A methionine at the very start of the target chain marks one edge of this site, which continues across helices and the loops beside them. The target is the flagellar protein FlgN from a Clostridiaceae bacterium, and the binder is an antibody Fv. Every effect reported here comes from a model's assessment of a predicted complex, so neither structures nor outcomes are measured.

Target sequence: MYTGFISKLADILEQERAIYQDILKMSKEKTNVIIEGRVSDLERIVSSEQSLIVQLGKLEELRENLISEISSYLNIPPQDLKISDIIVHVDEEQAERLRICKKGIEGTLNELMNVNDLNSKLIKNSLEYIDFSINILSRLDTGINSYGSTGHVNPSGKRNFLDIKL

Starting binder: VH: EVQLVESGGGLVQPGRSLRLSCAASGFTLSDLVSHWARQVPGKGLEWVSGIGSAVDLTEYADSVKGRFAMSRDNAKNSLYLEMNSLRTEDTALYYCAKYFYEDEGGKTVIREVWGQGTTVTVSS VL: DIQMTQSPSSLSASVGDRVTITCRASQSVKRALSWYQQKPGKAPKLLINSRSTLQSGVPPWFSGSGSGTDFTLTISSLQPEDFATYYCQQSYGDPPTFGQGTKVEIK

Computed backbone of the complex, before any changes:
Amino acid sequence: MYTGFISKLADILEQERAIYQDILKMSKEKTNVIIEGRVSDLERIVSSEQSLIVQLGKLEELRENLISEISSYLNIPPQDLKISDIIVHVDEEQAERLRICKKGIEGTLNELMNVNDLNSKLIKNSLEYIDFSINILSRLDTGINSYGSTGHVNPSGKRNFLDIKL
Amino acid sequence: EVQLVESGGGLVQPGRSLRLSCAASGFTLSDLVSHWARQVPGKGLEWVSGIGSAVDLTEYADSVKGRFAMSRDNAKNSLYLEMNSLRTEDTALYYCAKYFYEDEGGKTVIREVWGQGTTVTVSS
Amino acid sequence: DIQMTQSPSSLSASVGDRVTITCRASQSVKRALSWYQQKPGKAPKLLINSRSTLQSGVPPWFSGSGSGTDFTLTISSLQPEDFATYYCQQSYGDPPTFGQGTKVEIK
Repeated sequence: MYTGFISKLADILEQERAIYQDILKMSKEKTNVIIEGRVSDLERIVSSEQSLIVQLGKLEELRENLISEISSYLNIPPQDLKISDIIVHVDEEQAERLRICKKGIEGTLNELMNVNDLNSKLIKNSLEYIDFSINILSRLDTGINSYGSTGHVNPSGKRNFLDIKL
Repeated sequence: EVQLVESGGGLVQPGRSLRLSCAASGFTLSDLVSHWARQVPGKGLEWVSGIGSAVDLTEYADSVKGRFAMSRDNAKNSLYLEMNSLRTEDTALYYCAKYFYEDEGGKTVIREVWGQGTTVTVSS
Repeated sequence: DIQMTQSPSSLSASVGDRVTITCRASQSVKRALSWYQQKPGKAPKLLINSRSTLQSGVPPWFSGSGSGTDFTLTISSLQPEDFATYYCQQSYGDPPTFGQGTKVEIK
């Protein structure tokens, strides 16, 4: 039971990491598009980001289910369960997968925050892009890990067992 | 009060079948892992099977795999163990056990509860 | 399967004694070790999980320690209600496995 849940969790986190990397790549491309004033290219990038955010939301739901099951074995409620708690209870192969994912996601999110701050400043200097900056930056700023269906302010509510930097 | 009550044990001949039930009260079975364990009187404990709640996963000890089937009915707040092709070495006191959430001073904790057990005797 | 070996199989002690029970795993289980208490005619009760985390309502004179393959349950001052059989359990590997038990009796 337990090792099956852990293996599935590692698979989900690897998929989430890949999606965060794709979002970062798009955010970096957005910088050039904003500087060059290419509005229809910006609109395409934003649309692609929304699709990735939807996929991320589905993976987050699956992860929450797995965390709920794993919490039985560790006697740590899901809202308090962290990757570091799991790592000290699993074989070294799965522990290394989880460490790599944690570090990779943390690094990607840190870069994404910096790129989004730059893009926000660039957009504020252009009247043609005002609508884009409001929508994009609100979703990213309010929810490291929280993009998805709600869009509501909950800076700690999308903080989950990853609790990477939040 | 949080409680698990096992039933359905008894005396049965080798090769026959029994179905054990475990009724939960004071909490719902819809969260966290449930399992069955057994104990031969005066001997140690052996894990028998487990079932997930949010993840559809059921696993068995090698000694019972292919003969026992565990299931859960959330509407009846009950766990079941169907035991087929029973052997004399399956003779034991069978416990169901469940993890559940409990609120303790505004903080959620996880506890484990065990039932009192039901005796299965496999004898010719 | 990961085998769990407890020592001693039984012991006699007086109220107030310090009691130490050891549990050895056939391979490392990291911190994934629990201790159970079972009194005659009763179901097992979880005392400690994750090596050293006391369950809510467990008296403070119980403690757990160890690492990897070697673990210890300590009862620093044995009380009349602590005479029971104690089991360790690993949840690191599948299936979960229990030690054979240690019976603590009145001297």

Numbering runs sequentially along each chain, without an antibody numbering scheme. Binder residues carry VH or VL, and all others belong to the target. Each design is made from the incumbent, the best so far, and compared with it.

## Design 1: VH Leu32Gly

According to the prediction, VH Leu32Gly binds far worse than the starting design. This CDR-H1 leucine only grazes Ser68, Glu69, Ser71 and Ser72, yet with glycine the model cannot place the antibody confidently. Such light contact does not explain the loss, though glycine may loosen the loop.

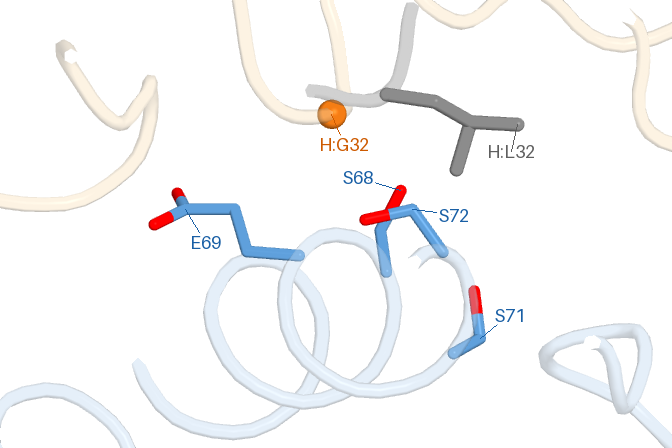
VH Leu32Gly beside Ser68, Glu69, Ser71 and Ser72, with the old side chain in gray, the new in orange and the target in blue. Each close-up shows one of several predicted models, with close polar atoms joined by dashes; only those that persist from model to model count as bonds in the text.

## Design 2: VL Asp94Ser

As for VL Asp94Ser, predicted binding ends up much weaker. The CDR-L3 aspartate hydrogen-bonds to the Met1 backbone and to Thr3, against which it also rests. The variant has no reliable pose. Serine, shorter and uncharged, may be unable to keep those bonds.

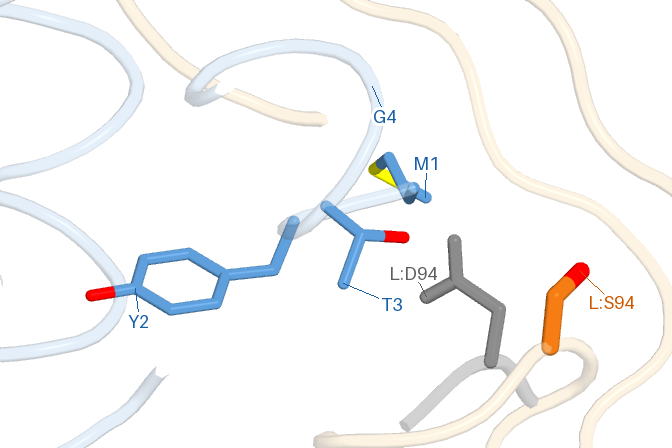
VL Asp94Ser with Met1, Tyr2, Thr3 and Gly4.

## Design 3: VH Ser53Thr and VH Thr108Ser

For VH Ser53Thr with VH Thr108Ser, the computed verdict is strongly detrimental. VH Ser53 in CDR-H2 bonds to Glu69 through both backbone and hydroxyl, while VH Thr108 in CDR-H3 merely brushes Pro77 and Gln79. No dependable complex emerges. An added methyl could crowd Glu69, but the two mutations cannot be separated.

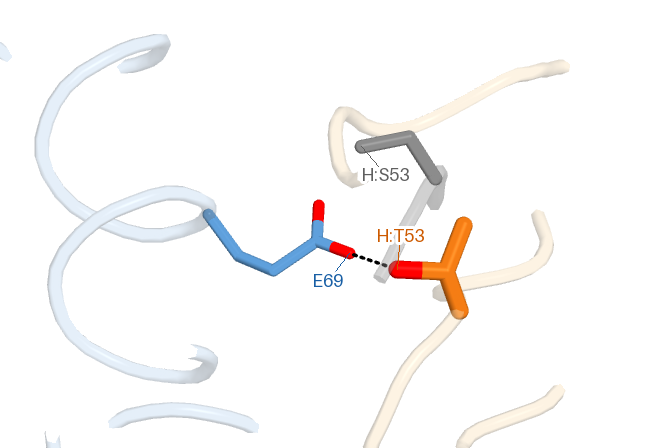
VH Ser53Thr next to Glu69.

## Design 4: VH Tyr101Phe and VL Tyr92Asp

I'd call VH Tyr101Phe with VL Tyr92Asp a heavy loser for predicted binding. VH Tyr101 in CDR-H3 lies against Pro78. VL Tyr92 in CDR-L3 covers His89, Val90 and Asp91 and bonds to the Asp91 backbone. The variant's placement is uncertain. A carboxylate near Asp91 and Glu92 could be repelled, although the missing VH hydroxyl may also matter.

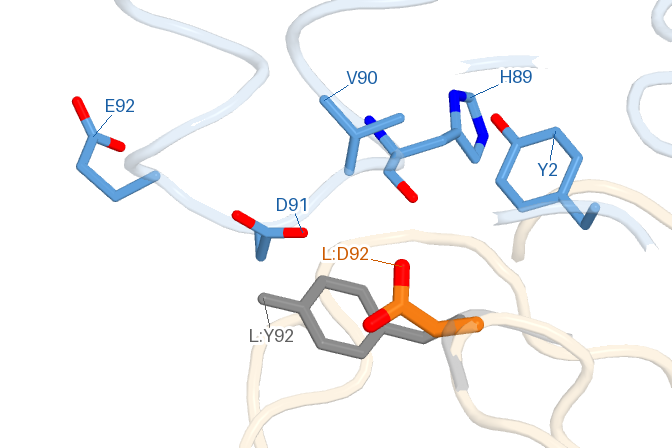
VL Tyr92Asp, laid onto the earlier design's pose, with Tyr2, His89, Val90, Asp91 and Glu92.

## Design 5: VL Tyr92Leu

The prediction has VL Tyr92Leu binding better than the incumbent. Leucine gives up the bond to the Asp91 backbone but still lies against His89, Val90 and Asp91, and VL Ser50 gains packing with His89. Nonpolar coverage appears sufficient here. This design becomes the incumbent.

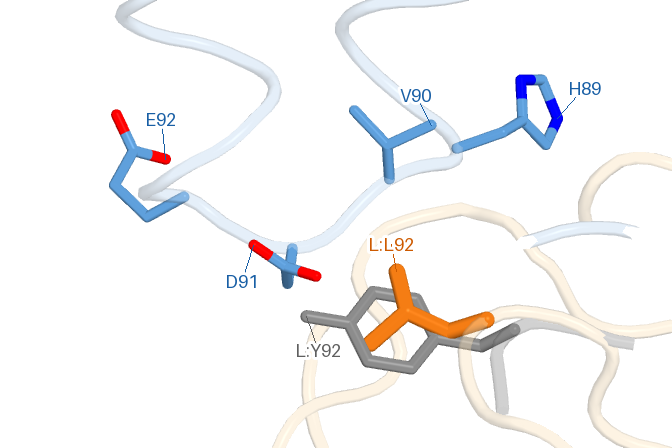
VL Tyr92Leu with His89, Val90, Asp91 and Glu92.

## Design 6: VH Leu32Phe and VL Asp94Gly

With VH Leu32Phe and VL Asp94Gly, modelled binding ends up worse. Phenylalanine settles against Ser72, where leucine barely reached, and VH Val55 picks up Lys8. Glycine, however, loses the aspartate's bonds to Met1 and Thr3. That loss plausibly outweighs the new packing, though neither mutation is tested alone.

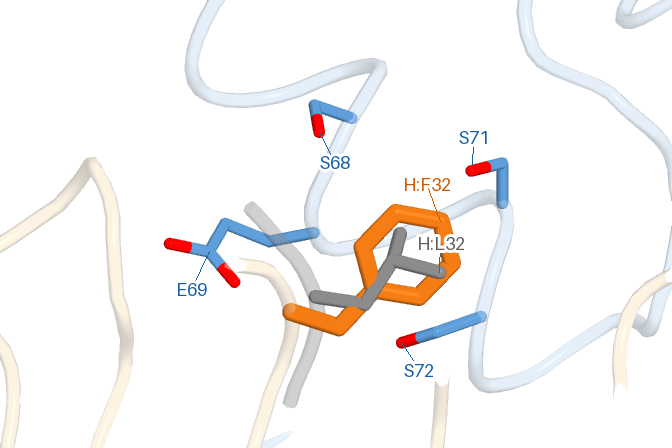
VH Leu32Phe beside Ser68, Glu69, Ser71 and Ser72.

## Design 7: VH Asp31Phe

The model's verdict on VH Asp31Phe is detrimental. The backbone of this CDR-H1 aspartate bonds to Ser68, whereas phenylalanine only skims Asn65, Ser68 and Glu69. Hydrogen bonds rearrange elsewhere, with VH Tyr101 gaining Ser71 and VL Asp94 losing Thr3. The ring seems to find little to bury against on this polar stretch.

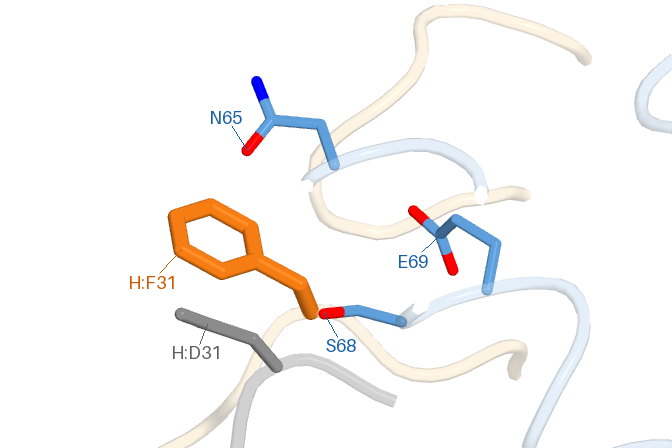
VH Asp31Phe with Asn65, Ser68 and Glu69.

## Design 8: VL Ser91Arg

I'd count VL Ser91Arg a winner for predicted binding. The CDR-L3 serine hardly touches Tyr2, while arginine hydrogen-bonds to the Tyr73 backbone. VL Asn49 also gains a bond to that backbone and VL Asp94 one to the Tyr2 backbone, although VL Arg31 loses its link to Val88. A long donor probably suits the carbonyls left exposed where this helix ends. The mutation is carried forward.

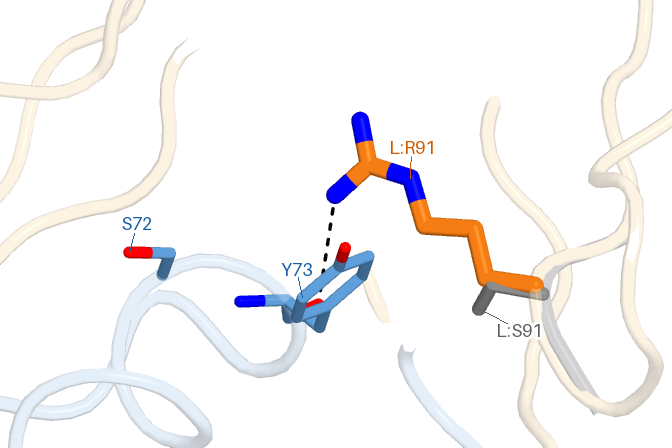
VL Ser91Arg with Ser72 and Tyr73.

## Design 9: VH Tyr99Leu

VH Tyr99Leu is predicted to bind far worse than the incumbent. Both side chains rest on Ser72 from CDR-H3, so the local contact does not explain the result. Nearby, VH Asp31 and VH Val33 lose their backbone bonds to Ser68 and Ser72, while VH Tyr101 gains bonds to Ser68 and Ser71. The cost may lie in how the neighboring loops resettle in this particular background.

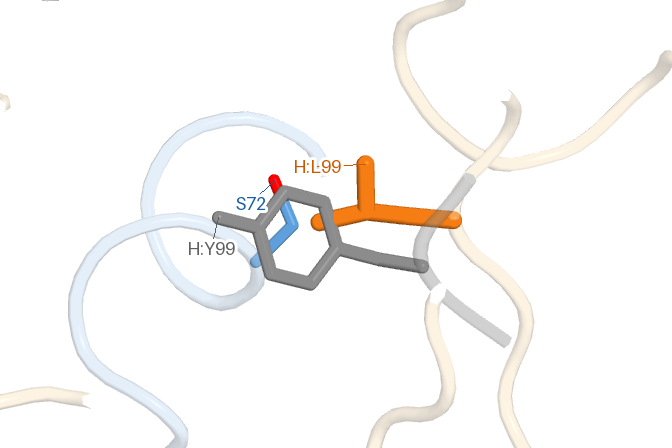
VH Tyr99Leu next to Ser72.

## Design 10: VH Glu59Arg

As for VH Glu59Arg, expected binding falls sharply. The CDR-H2 glutamate lies against Met1 and bonds to its backbone, but arginine makes no lasting target contact. The bond from VL Asp94 to Tyr2 also disappears. Arginine cannot replace glutamate as an acceptor, and the positive amino terminus may repel it.

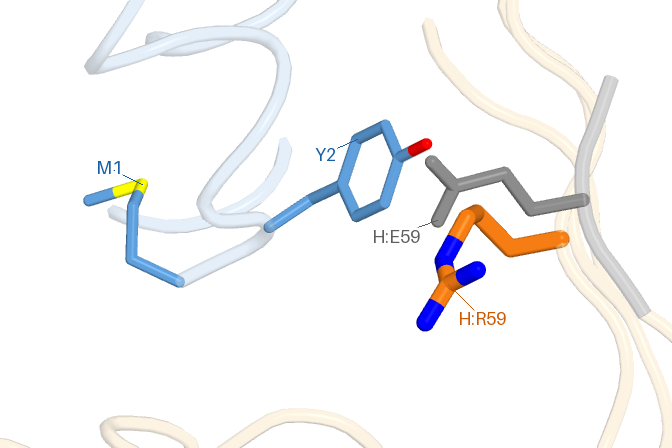
VH Glu59Arg with Met1 and Tyr2.

## Design 11: VL Ser50Gly

For VL Ser50Gly, the modelled verdict is severely detrimental. The CDR-L2 serine both hydrogen-bonds to His89 and packs against it, and glycine scarcely reaches it. VL Asp94 also loses contacts with Met1 and Tyr2, suggesting that this small hydroxyl helps seat the whole VL domain.

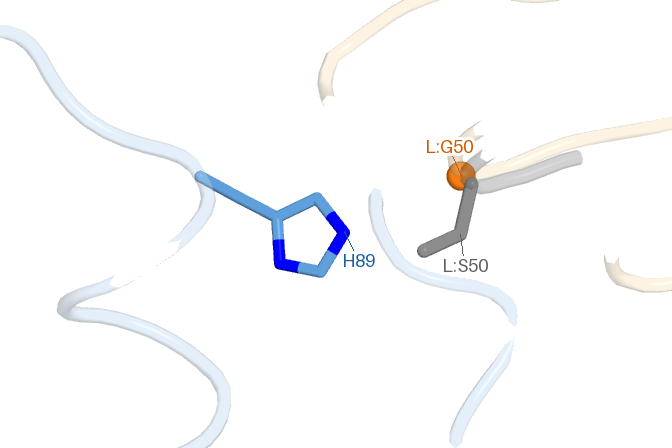
VL Ser50Gly next to His89.

## Design 12: VL Ala32Leu and VL Leu92Tyr

I'd judge VL Ala32Leu with VL Leu92Tyr a predicted winner. In CDR-L1, an alanine that only brushes His89 becomes a leucine packed against Tyr2 and Tyr73. The restored VL Tyr92 trades leucine's packing on Val90 and Asp91 for contact with Tyr2, and regains the bond to the Asp91 backbone. VH contacts shift too, with the VH Val33 backbone switching from Ser72 to Glu69.

Covering the target's aromatic rings is a plausible source of the gain, but neither mutation can claim it alone. Since leucine beats tyrosine in design 5, the preference at VL 92 may depend on its neighbors. Both mutations join VL Arg91 in the new incumbent.

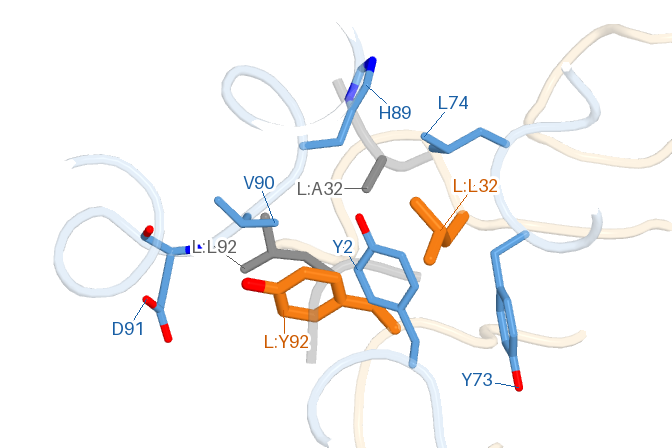
VL Leu92Tyr and VL Ala32Leu with Tyr2, Tyr73, Leu74, His89, Val90 and Asp91.

## Design 13: VH Ala54Ile and VL Ser50Asp

According to the model, VH Ala54Ile with VL Ser50Asp binds far worse than the incumbent. In CDR-H2, isoleucine keeps alanine's contact with Asn65 but loses its backbone bond to Glu69, and VH Val55 comes away from Phe5 and Glu69. VL Ser50 now bonds to the Leu74 backbone, while aspartate only packs against that residue. Crowding in VH or a carboxylate facing a carbonyl could each be responsible.

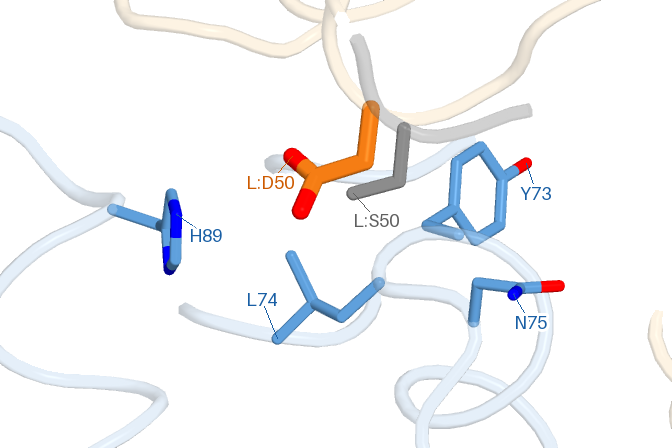
VL Ser50Asp with Tyr73, Leu74, Asn75 and His89.

## Design 14: VH Tyr99Leu

With VH Tyr99Leu on the current incumbent, predicted binding ends up about the same. Leucine barely meets Ser72, where tyrosine packs, and small gains and losses around Glu69 accompany it. The VH Asp31 and VH Val33 bonds lost in design 9 are already absent from this incumbent, which may explain the different outcome. The mutation is not kept.

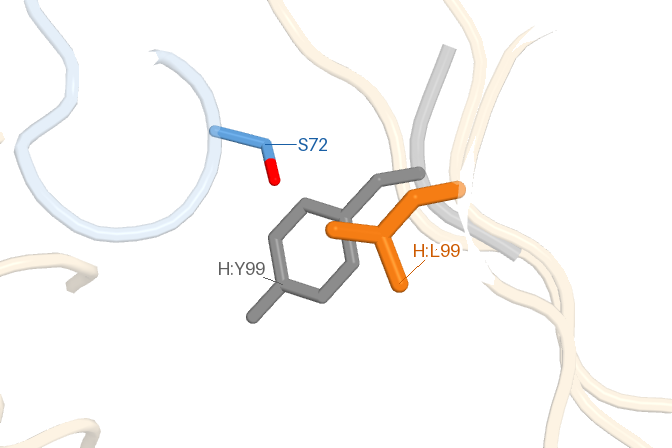
VH Tyr99Leu beside Ser72.

## What the target wants

Design 12 is the best overall, with a confidently modelled interface and far better predicted binding than the start. Its only net mutations are VL Ala32Leu and VL Ser91Arg.

Final binder: VH: EVQLVESGGGLVQPGRSLRLSCAASGFTLSDLVSHWARQVPGKGLEWVSGIGSAVDLTEYADSVKGRFAMSRDNAKNSLYLEMNSLRTEDTALYYCAKYFYEDEGGKTVIREVWGQGTTVTVSS VL: DIQMTQSPSSLSASVGDRVTITCRASQSVKRLLSWYQQKPGKAPKLLINSRSTLQSGVPPWFSGSGSGTDFTLTISSLQPEDFATYYCQQRYGDPPTFGQGTKVEIK

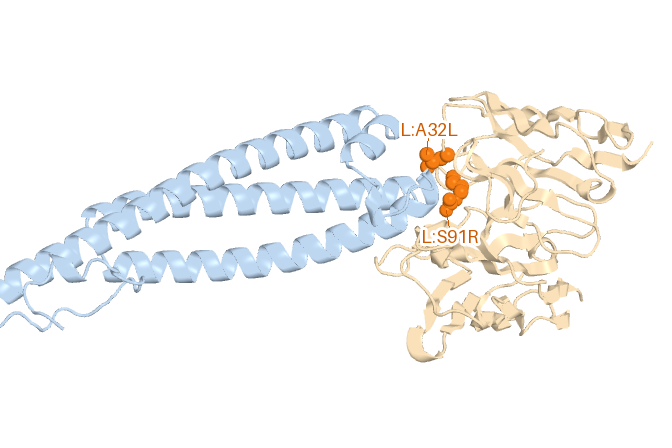
The whole final complex, with the target in pale blue, the binder in pale orange and side chains that differ from the start as orange spheres.

The predictions favor hydrogen-bond donors along the backbone from Ser72 to Leu74, supplied by the long VL Arg91, the small VL Ser50 and the framework residue VL Asn49. They also favor hydrophobic cover for Tyr2 and Tyr73, provided by VL Leu32 together with VL Tyr92. Leucine can serve at VL 92, depending on context.

Near Met1, the predictions favor keeping the acidic VH Glu59 and VL Asp94. On the neighboring helices, the backbones of VH Val33, VH Ser53 and VH Ala54 hold Glu69, while VH Val55 and VH Leu57 cover Phe5 and Lys8. These last two are never mutated, so their importance rests on modelled contacts alone.

The changes to avoid, by prediction, are glycine at VH 32 or VL 50, phenylalanine at VH 31, arginine at VH 59 and serine at VL 94. Larger residues at VH 53 or VH 54 and aspartate at VL 50 or VL 92 are suspect, though each appears only in a double mutant. Tyrosine remains the safer choice at VH 99, where leucine is at best neutral.